Antibody Fv design against an HTH cro/C1-type domain-containing protein

The target is a protein containing a helix-turn-helix (HTH) domain of the cro/C1 type.

Target sequence: MTPFGLKIRELRQNRNISQKKMANDIGVSPAYLSALEHGKKGQPSFVMVQRIITYFNIIWDEADELINLAGRSHPRVVIDTSGLSSEATLFANRLSKEINRLSKEEIIMLMHILNQSSMT

The site centers on a loop, Asn57 to Trp60, and the helices on either side, with Asn14 and Arg15 contributed by an earlier helix. It mixes hydrophobic surface with polar and charged side chains.

Starting Fv: VH: EVQLVQSGAEVKKPGASVKVSCKASGYTFTNSVVSWVRQAPGQRLEWMGYIFILLDLTKYNEKFTGRVTITRDTSASTAYMELSSLRSEDTAVYYCARKDLLLPKKKGEPKLYWGQGTLVTVSS VL: DIQMTQSPSSLSASVGDRVTITCRASQDISNYLNWYQQKPGKAPKLLLYYTKKSMSGVPSRFSGSGSGTDYTLTISSLQPEDFATYFCQQSFEPEYTFGGGTKVEIK

A model of the two together, with the target as the first chain:
Amino acid sequence: MTPFGLKIRELRQNRNISQKKMANDIGVSPAYLSALEHGKKGQPSFVMVQRIITYFNIIWDEADELINLAGRSHPRVVIDTSGLSSEATLFANRLSKEINRLSKEEIIMLMHILNQSSMT
Amino acid sequence: EVQLVQSGAEVKKPGASVKVSCKASGYTFTNSVVSWVRQAPGQRLEWMGYIFILLDLTKYNEKFTGRVTITRDTSASTAYMELSSLRSEDTAVYYCARKDLLLPKKKGEPKLYWGQGTLVTVSS
Amino acid sequence: DIQMTQSPSSLSASVGDRVTITCRASQDISNYLNWYQQKPGKAPKLLLYYTKKSMSGVPSRFSGSGSGTDYTLTISSLQPEDFATYFCQQSFEPEYTFGGGTKVEIK
Repeated sequence: MTPFGLKIRELRQNRNISQKKMANDIGVSPAYLSALEHGKKGQPSFVMVQRIITYFNIIWDEADELINLAGRSHPRVVIDTSGLSSEATLFANRLSKEINRLSKEEIIMLMHILNQSSMT
Repeated sequence: EVQLVQSGAEVKKPGASVKVSCKASGYTFTNSVVSWVRQAPGQRLEWMGYIFILLDLTKYNEKFTGRVTITRDTSASTAYMELSSLRSEDTAVYYCARKDLLLPKKKGEPKLYWGQGTLVTVSS
Repeated sequence: DIQMTQSPSSLSASVGDRVTITCRASQDISNYLNWYQQKPGKAPKLLLYYTKKSMSGVPSRFSGSGSGTDYTLTISSLQPEDFATYFCQQSFEPEYTFGGGTKVEIK
């Protein structure tokens, strides 16, 4: 499940719109929309995000949030450690195998470390 | 700066059609939604429909189903609204309004631009 | 369609008065409610969107409130340039219907 997919489902359900109706209205298959909401598709294109913003008549503030969520909602992420340290390569490979066992609290702690790092 | 200039006033007979243009001048046309609203004398505003310019994607008010067509010409930076089978009740000022959509990693103030309005008079 | 009922249809007020205009939707519109100002012969001007968010350049005397079906525009201290007609509009679902308007006139 991706943050983008959750947000789309919330917007649709708040308006009492079925997946089938929305898919027809925005010109995608119901299977595509279902996969998008459940986080089984890759990052939606910028154009698809704009179509959804227009469909729901989303306010500018919420549109910016939705664009940001789409940019961070890759359900399959590739980390290329070529040219990086052996420590980075080991960490990335370990994370790939163990991420499904991390608690919510542990993920939040790791995100905090990343946020402090980006400030330098 | 974006400016929207609409075509001039028109006088039509019942049963005719009218096509109002809305030309954007300035910078960017394609990543926007152009809406059409009308206002009969002394009446409330009434939304007619929109076009998402980039995708040529339209949505219409069902009140006008079969009578309104919204199109665009991206090379001319112009949107059009055509209303057919005109009646005296269609006498109104017709406005286009443009909402610019946000781009990734680019911030700006929310912008909604209006055309000057086009008076369409339907009389026999 | 979501019907928008606006009241009063007109009011008279003096400069400095507090003015309150109400708008009721026929169903819950989840704060997707806009307020426009329109002067004779001019296009509407968007003042507030999403119930209470101000467009750039809109004076702080304009404020919005409400939720669900009931929404209010308040002008805290009426100025000479505020004599105009005000419309609400729901932006929640297509047809994006407008209220009937409230004409604010000099007393």

Binder residues are labeled heavy or light, and all others belong to the target. Numbering runs sequentially along each chain and follows no antibody scheme. All structures and effects described here come from computation, and none has been measured in an experiment.

Step 1. Light Phe92Ile, in CDR-L3, gives much higher predicted affinity than the starting design. Both side chains pack against Arg15, and the backbone hydrogen bond to that residue persists, so the local contacts do not explain the gain. The differences lie elsewhere: heavy Tyr50 trades packing on Thr54 for a hydrogen bond to its backbone, heavy Lys59 bonds to the Tyr55 backbone, and heavy Lys99 takes over contact with Ile59 from light Tyr49 and light Tyr50. The smaller side chain may let the Fv settle differently. This design becomes the current lead.

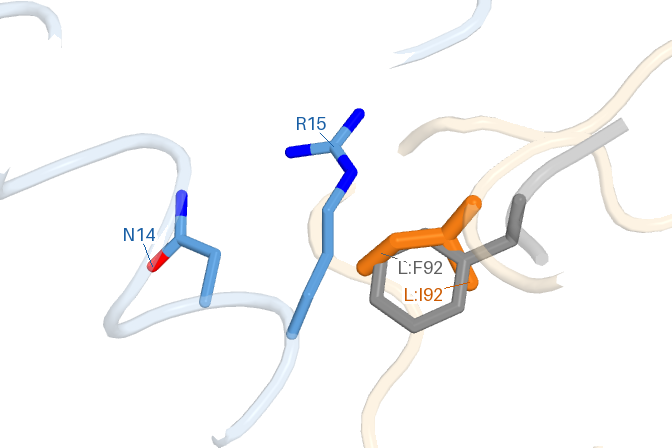
Light Phe92Ile beside Asn14 and Arg15, with the old side chain in gray, the new one in orange and target residues in blue. Each close-up shows one of several predicted models, with close polar atoms joined by dashes; the discussion ignores those that don't recur across predictions.

Step 2. With heavy Leu55Pro, in CDR-H2, the Fv is far less likely to bind, by the model. The leucine rests against Val47, whereas the variant has no reliable placement on the target. Proline shortens the side chain and restricts the backbone, which this loop may tolerate poorly in its present surroundings. The current lead stands.

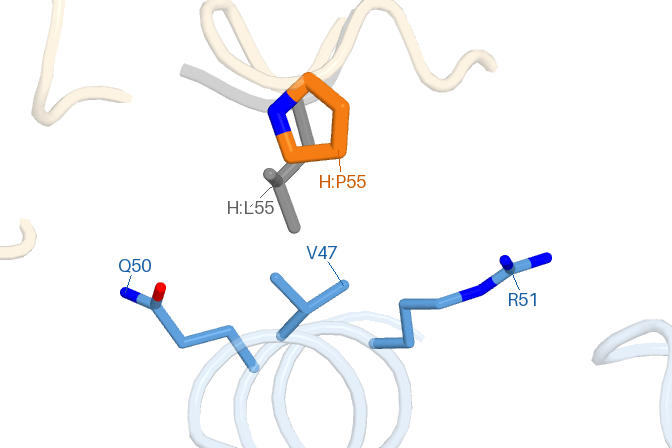
Heavy Leu55Pro near Val47, Gln50 and Arg51, with the variant overlaid on the earlier pose.

Step 3. Light Tyr32Trp/Ile92Arg lowers predicted affinity sharply. In the current lead, light Tyr32 of CDR-L1 lies against Arg15 and Glu62 and hydrogen bonds to the latter, while light Ile92 also contacts Arg15. Tryptophan removes the hydroxyl, and arginine puts a positive charge next to another. Either could matter, but the variant's pose is uncertain and this step cannot separate them. Neither is kept.

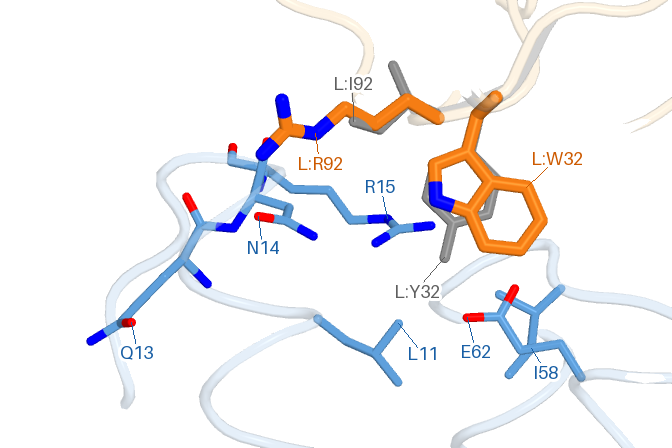
Light Tyr32Trp/Ile92Arg overlaid on the earlier pose, near Leu11, Asn14, Arg15, Ile58 and Glu62.

Step 4. Heavy Leu54Ile with light Ser30Gly leaves the design much less likely to bind, by the model, and without a dependable pose. Heavy Leu54 in CDR-H2 only grazes Phe46 and Gln50, and light Ser30 in CDR-L1 sits against Asn14. Such modest contacts hardly explain the loss. Branching near the backbone or added flexibility might disturb either loop, and both mutations are dropped.

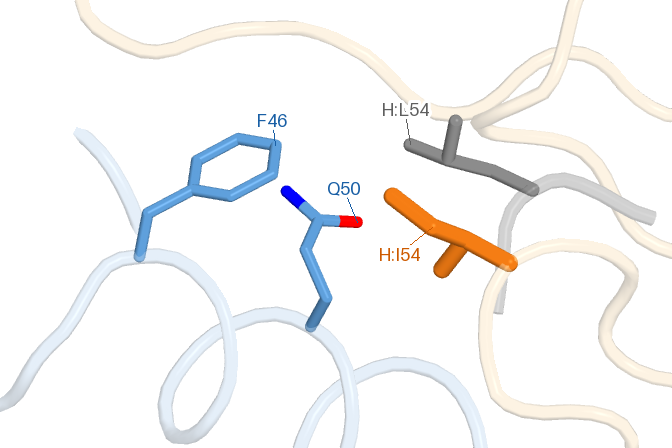
Heavy Leu54Ile beside Phe46 and Gln50.

Step 5. Predicted affinity is far lower for heavy Tyr50Phe, in CDR-H2. The tyrosine hydrogen bonds to the Thr54 backbone, which phenylalanine cannot do, and the model finds no convincing complex. A ring with no polar tip may be a poor neighbor for this stretch of backbone. The current lead is unchanged.

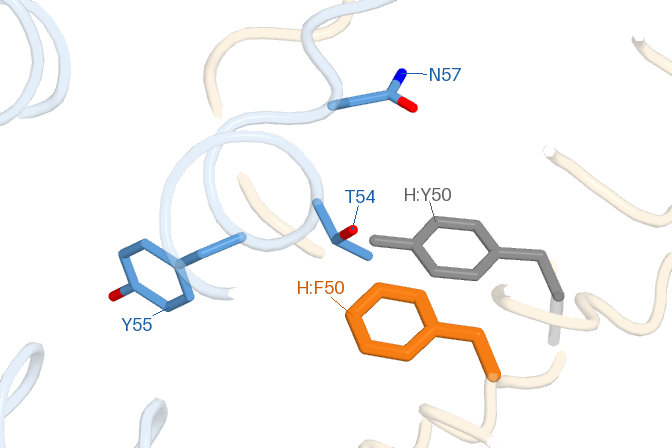
Heavy Tyr50Phe near Thr54, Tyr55 and Asn57.

Step 6. Light Ser91Lys/Tyr96Trp makes binding much less likely, by the model. Both CDR-L3 residues meet Asn57, the serine through a backbone hydrogen bond and the tyrosine through packing. The variant cannot be placed with confidence. Larger side chains may crowd the target loop, though neither mutation can be blamed alone, and the pair is discarded.

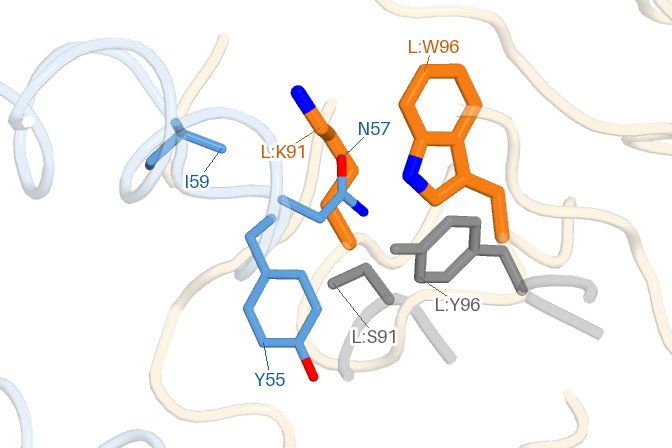
Light Ser91Lys/Tyr96Trp around Tyr55, Asn57 and Ile59.

Step 7. For light Tyr49Phe, a framework mutation, predicted affinity is much lower. The tyrosine lays its ring against Trp60 and hydrogen bonds to Asp61. Phenylalanine keeps the ring but yields no trustworthy pose, which suggests that the hydroxyl's bond to the aspartate matters. Tyrosine stays.

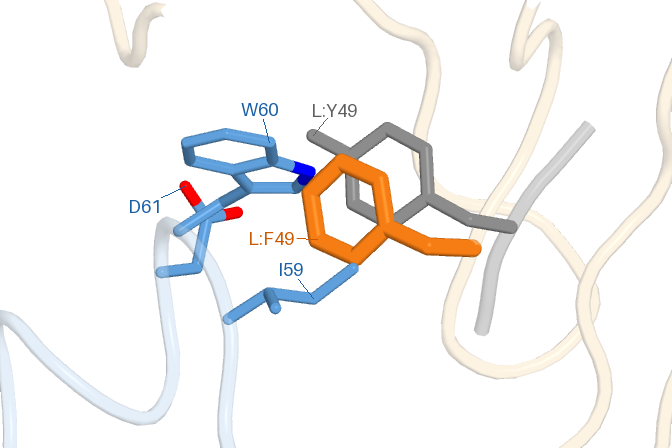
Light Tyr49Phe beside Ile59, Trp60 and Asp61.

Step 8. Light Tyr32Trp on its own is far less likely to bind than the current lead, by the model. Again no pose is secure, so this mutation could account for step 3 without the arginine. The indole may be too bulky between Arg15 and Glu62, or unable to reproduce the tyrosine's hydrogen bond. It is not carried forward.

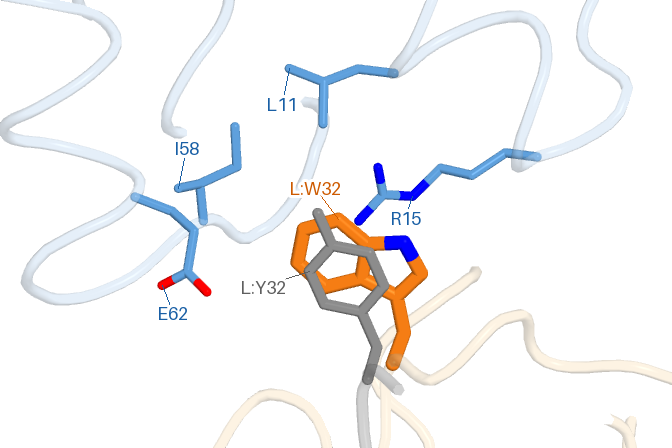
Light Tyr32Trp among Leu11, Arg15, Ile58 and Glu62.

Step 9. Light Tyr32Phe brings a large drop in predicted affinity. Phenylalanine adds no bulk, yet it too leaves the complex uncertain. Both replacements lack the hydroxyl that reaches Glu62, making that hydrogen bond the simplest explanation for the preference. The current lead keeps its tyrosine.

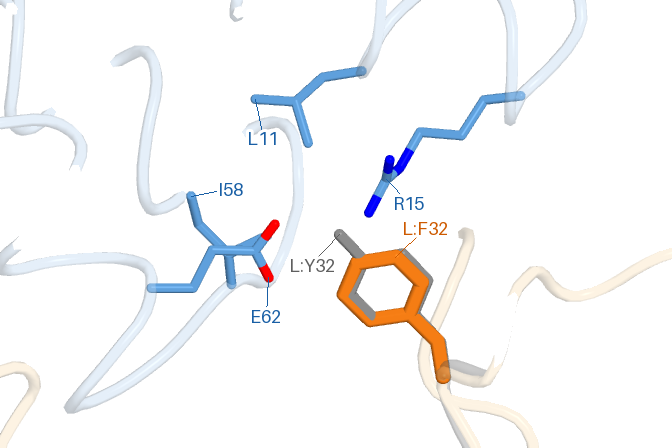
Light Tyr32Phe overlaid on the earlier pose, near Leu11, Arg15, Ile58 and Glu62.

Step 10. After heavy Leu57Phe, in CDR-H2, the model rates binding far less likely. The leucine packs against Arg51. A larger, rigid ring may not fit along this helix, although without a reliable pose that remains a guess. The mutation is set aside.

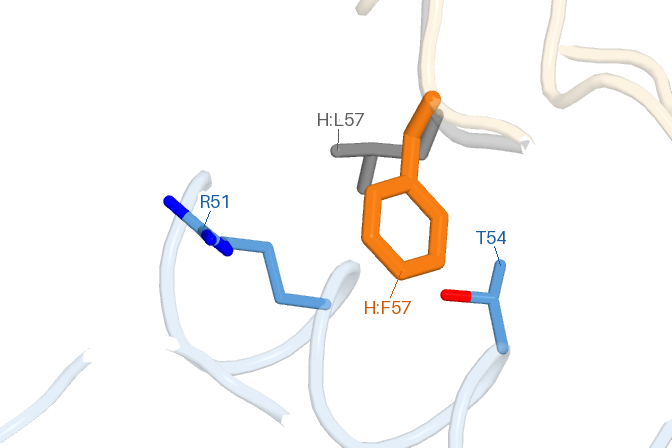
Heavy Leu57Phe overlaid on the earlier pose, beside Arg51 and Thr54.

Step 11. Heavy Tyr50Glu/Leu55Pro gives higher predicted affinity. Heavy Glu50 gives up the tyrosine's bond to Thr54 and only brushes Asn57, while heavy Pro55 meets Gln50 where the leucine met Val47. Heavy Lys59 shifts its hydrogen bond from the Tyr55 backbone to that of Thr54, and heavy Leu102 reaches Ile67. Heavy Phe52 leaves Gln50, and heavy Leu57 leaves Arg51.

Since the same proline is strongly disfavored in step 2, its effect evidently depends on its partner, perhaps because removing the tyrosine ring lets CDR-H2 reseat. Glutamate is not tested alone, so the credit goes to the pair. The result also qualifies step 5: the tyrosine's hydrogen bond is dispensable in this arrangement. This design is now the current lead.

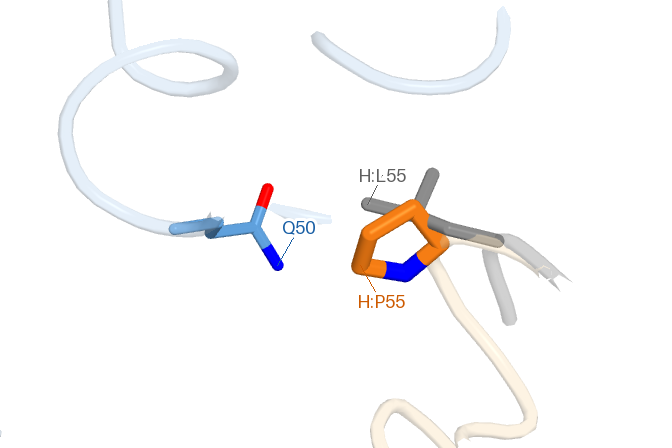
Heavy Leu55Pro beside Gln50, with the previous binder overlaid on the new pose.

Step 12. Light Tyr49Met is much less likely to bind, by the model. Methionine offers neither a ring for Trp60 nor a hydroxyl for Asp61, and the variant has no credible pose. Together with step 7, this suggests that hydrophobic contact alone is insufficient here. The current lead holds.

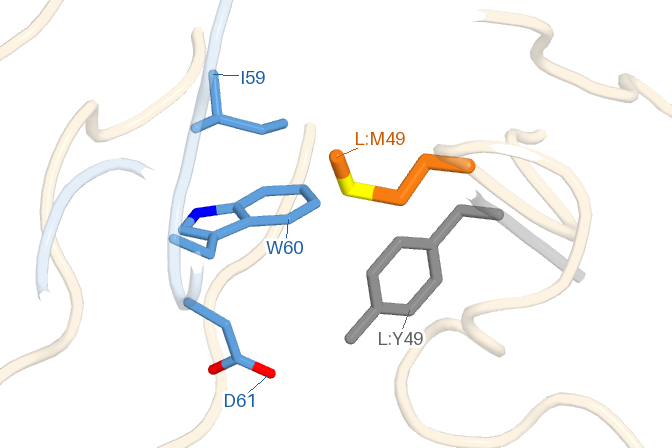
Light Tyr49Met near Ile59, Trp60 and Asp61.

Step 13. Heavy Leu102His, in CDR-H3, raises predicted affinity. Histidine keeps the leucine's packing against Ala63 and Ile67, adds contact with Gln50, and hydrogen bonds to Gln50 and Asp64. Heavy Leu54 also closes onto Val47 and Gln50. The imidazole appears to suit a hydrophobic patch with a polar rim, where leucine serves only the hydrophobic part. The mutation joins the current lead.

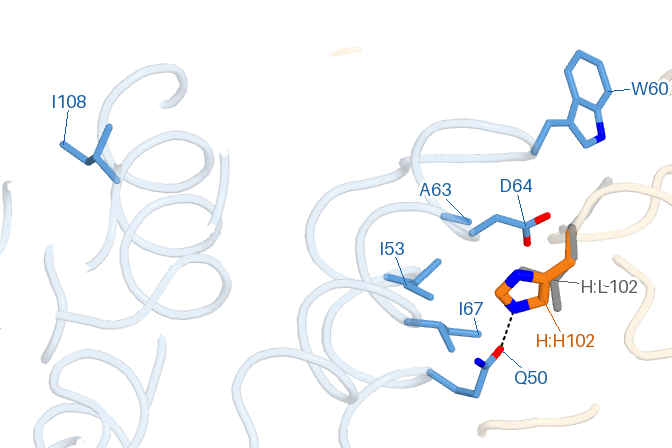
Heavy Leu102His among Gln50, Ile53, Trp60, Ala63, Asp64 and Ile67.

Step 14. With light Lys53His, in CDR-L2, predicted affinity falls a long way. The lysine packs against Asp61 and forms a salt bridge with it, whereas histidine only skims Ile59 and Asp61. Heavy Leu54 also loses Gln50, and light Ser30 loses Asn14. Shorter and mostly uncharged at neutral pH, histidine probably cannot replace the ion pair. Lysine is retained.

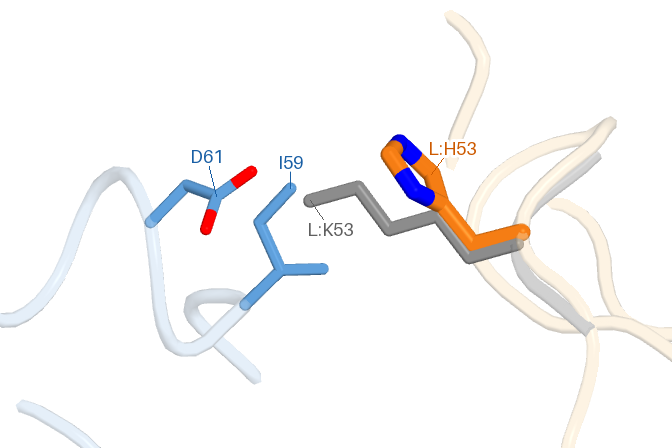
Light Lys53His beside Ile59 and Asp61, with the previous binder overlaid on the new pose.

The best design is that of step 13, combining light Phe92Ile with heavy Tyr50Glu/Leu55Pro/Leu102His. Its predicted affinity is far higher than that of the start, and its interface is modeled with confidence.

Final Fv: VH: EVQLVQSGAEVKKPGASVKVSCKASGYTFTNSVVSWVRQAPGQRLEWMGEIFILPDLTKYNEKFTGRVTITRDTSASTAYMELSSLRSEDTAVYYCARKDLHLPKKKGEPKLYWGQGTLVTVSS VL: DIQMTQSPSSLSASVGDRVTITCRASQDISNYLNWYQQKPGKAPKLLLYYTKKSMSGVPSRFSGSGSGTDYTLTISSLQPEDFATYFCQQSIEPEYTFGGGTKVEIK

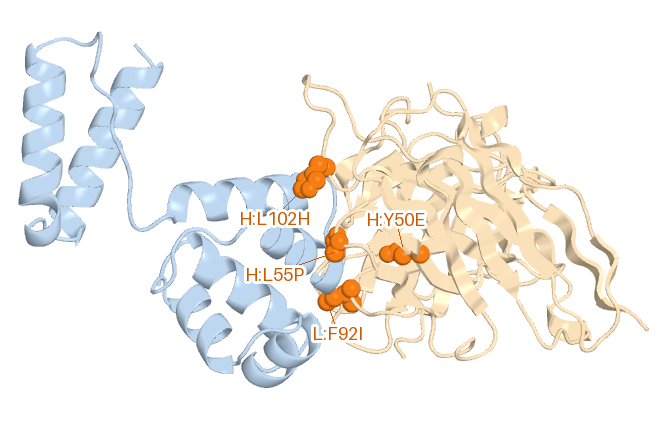
The final complex, with the target in pale blue, the binder in pale orange and side chains that differ from the start as orange spheres.

The predictions favor a binder that surrounds Trp60 and gives the nearby acidic residues polar partners. Light Leu46, Tyr49 and Met55 and heavy Lys99, Leu103 and Pro110 pack around the tryptophan, while heavy Asp100 and Leu101 hydrogen bond to it through their backbones. Of these positions, only light 49 is tested. Asp61 is best served by tyrosine at light 49 and a long, positive side chain at light 53, and Glu62 by tyrosine at light 32. Heavy 102 favors a ring that both packs and hydrogen bonds between Gln50 and Asp64.

Against Arg15, the model prefers isoleucine to phenylalanine at light 92. Along the helix carrying Gln50 and Thr54, it favors heavy Glu50 and Pro55 together. The changes to avoid are removing the hydroxyl at light 32 or 49, losing the charge at light 53, enlarging light 91 and 96 together beside Asn57, and pairing heavy Ile54 with light Gly30. Phenylalanine at heavy 50 or 57 is also disfavored, as is heavy Pro55 while heavy Tyr50 remains.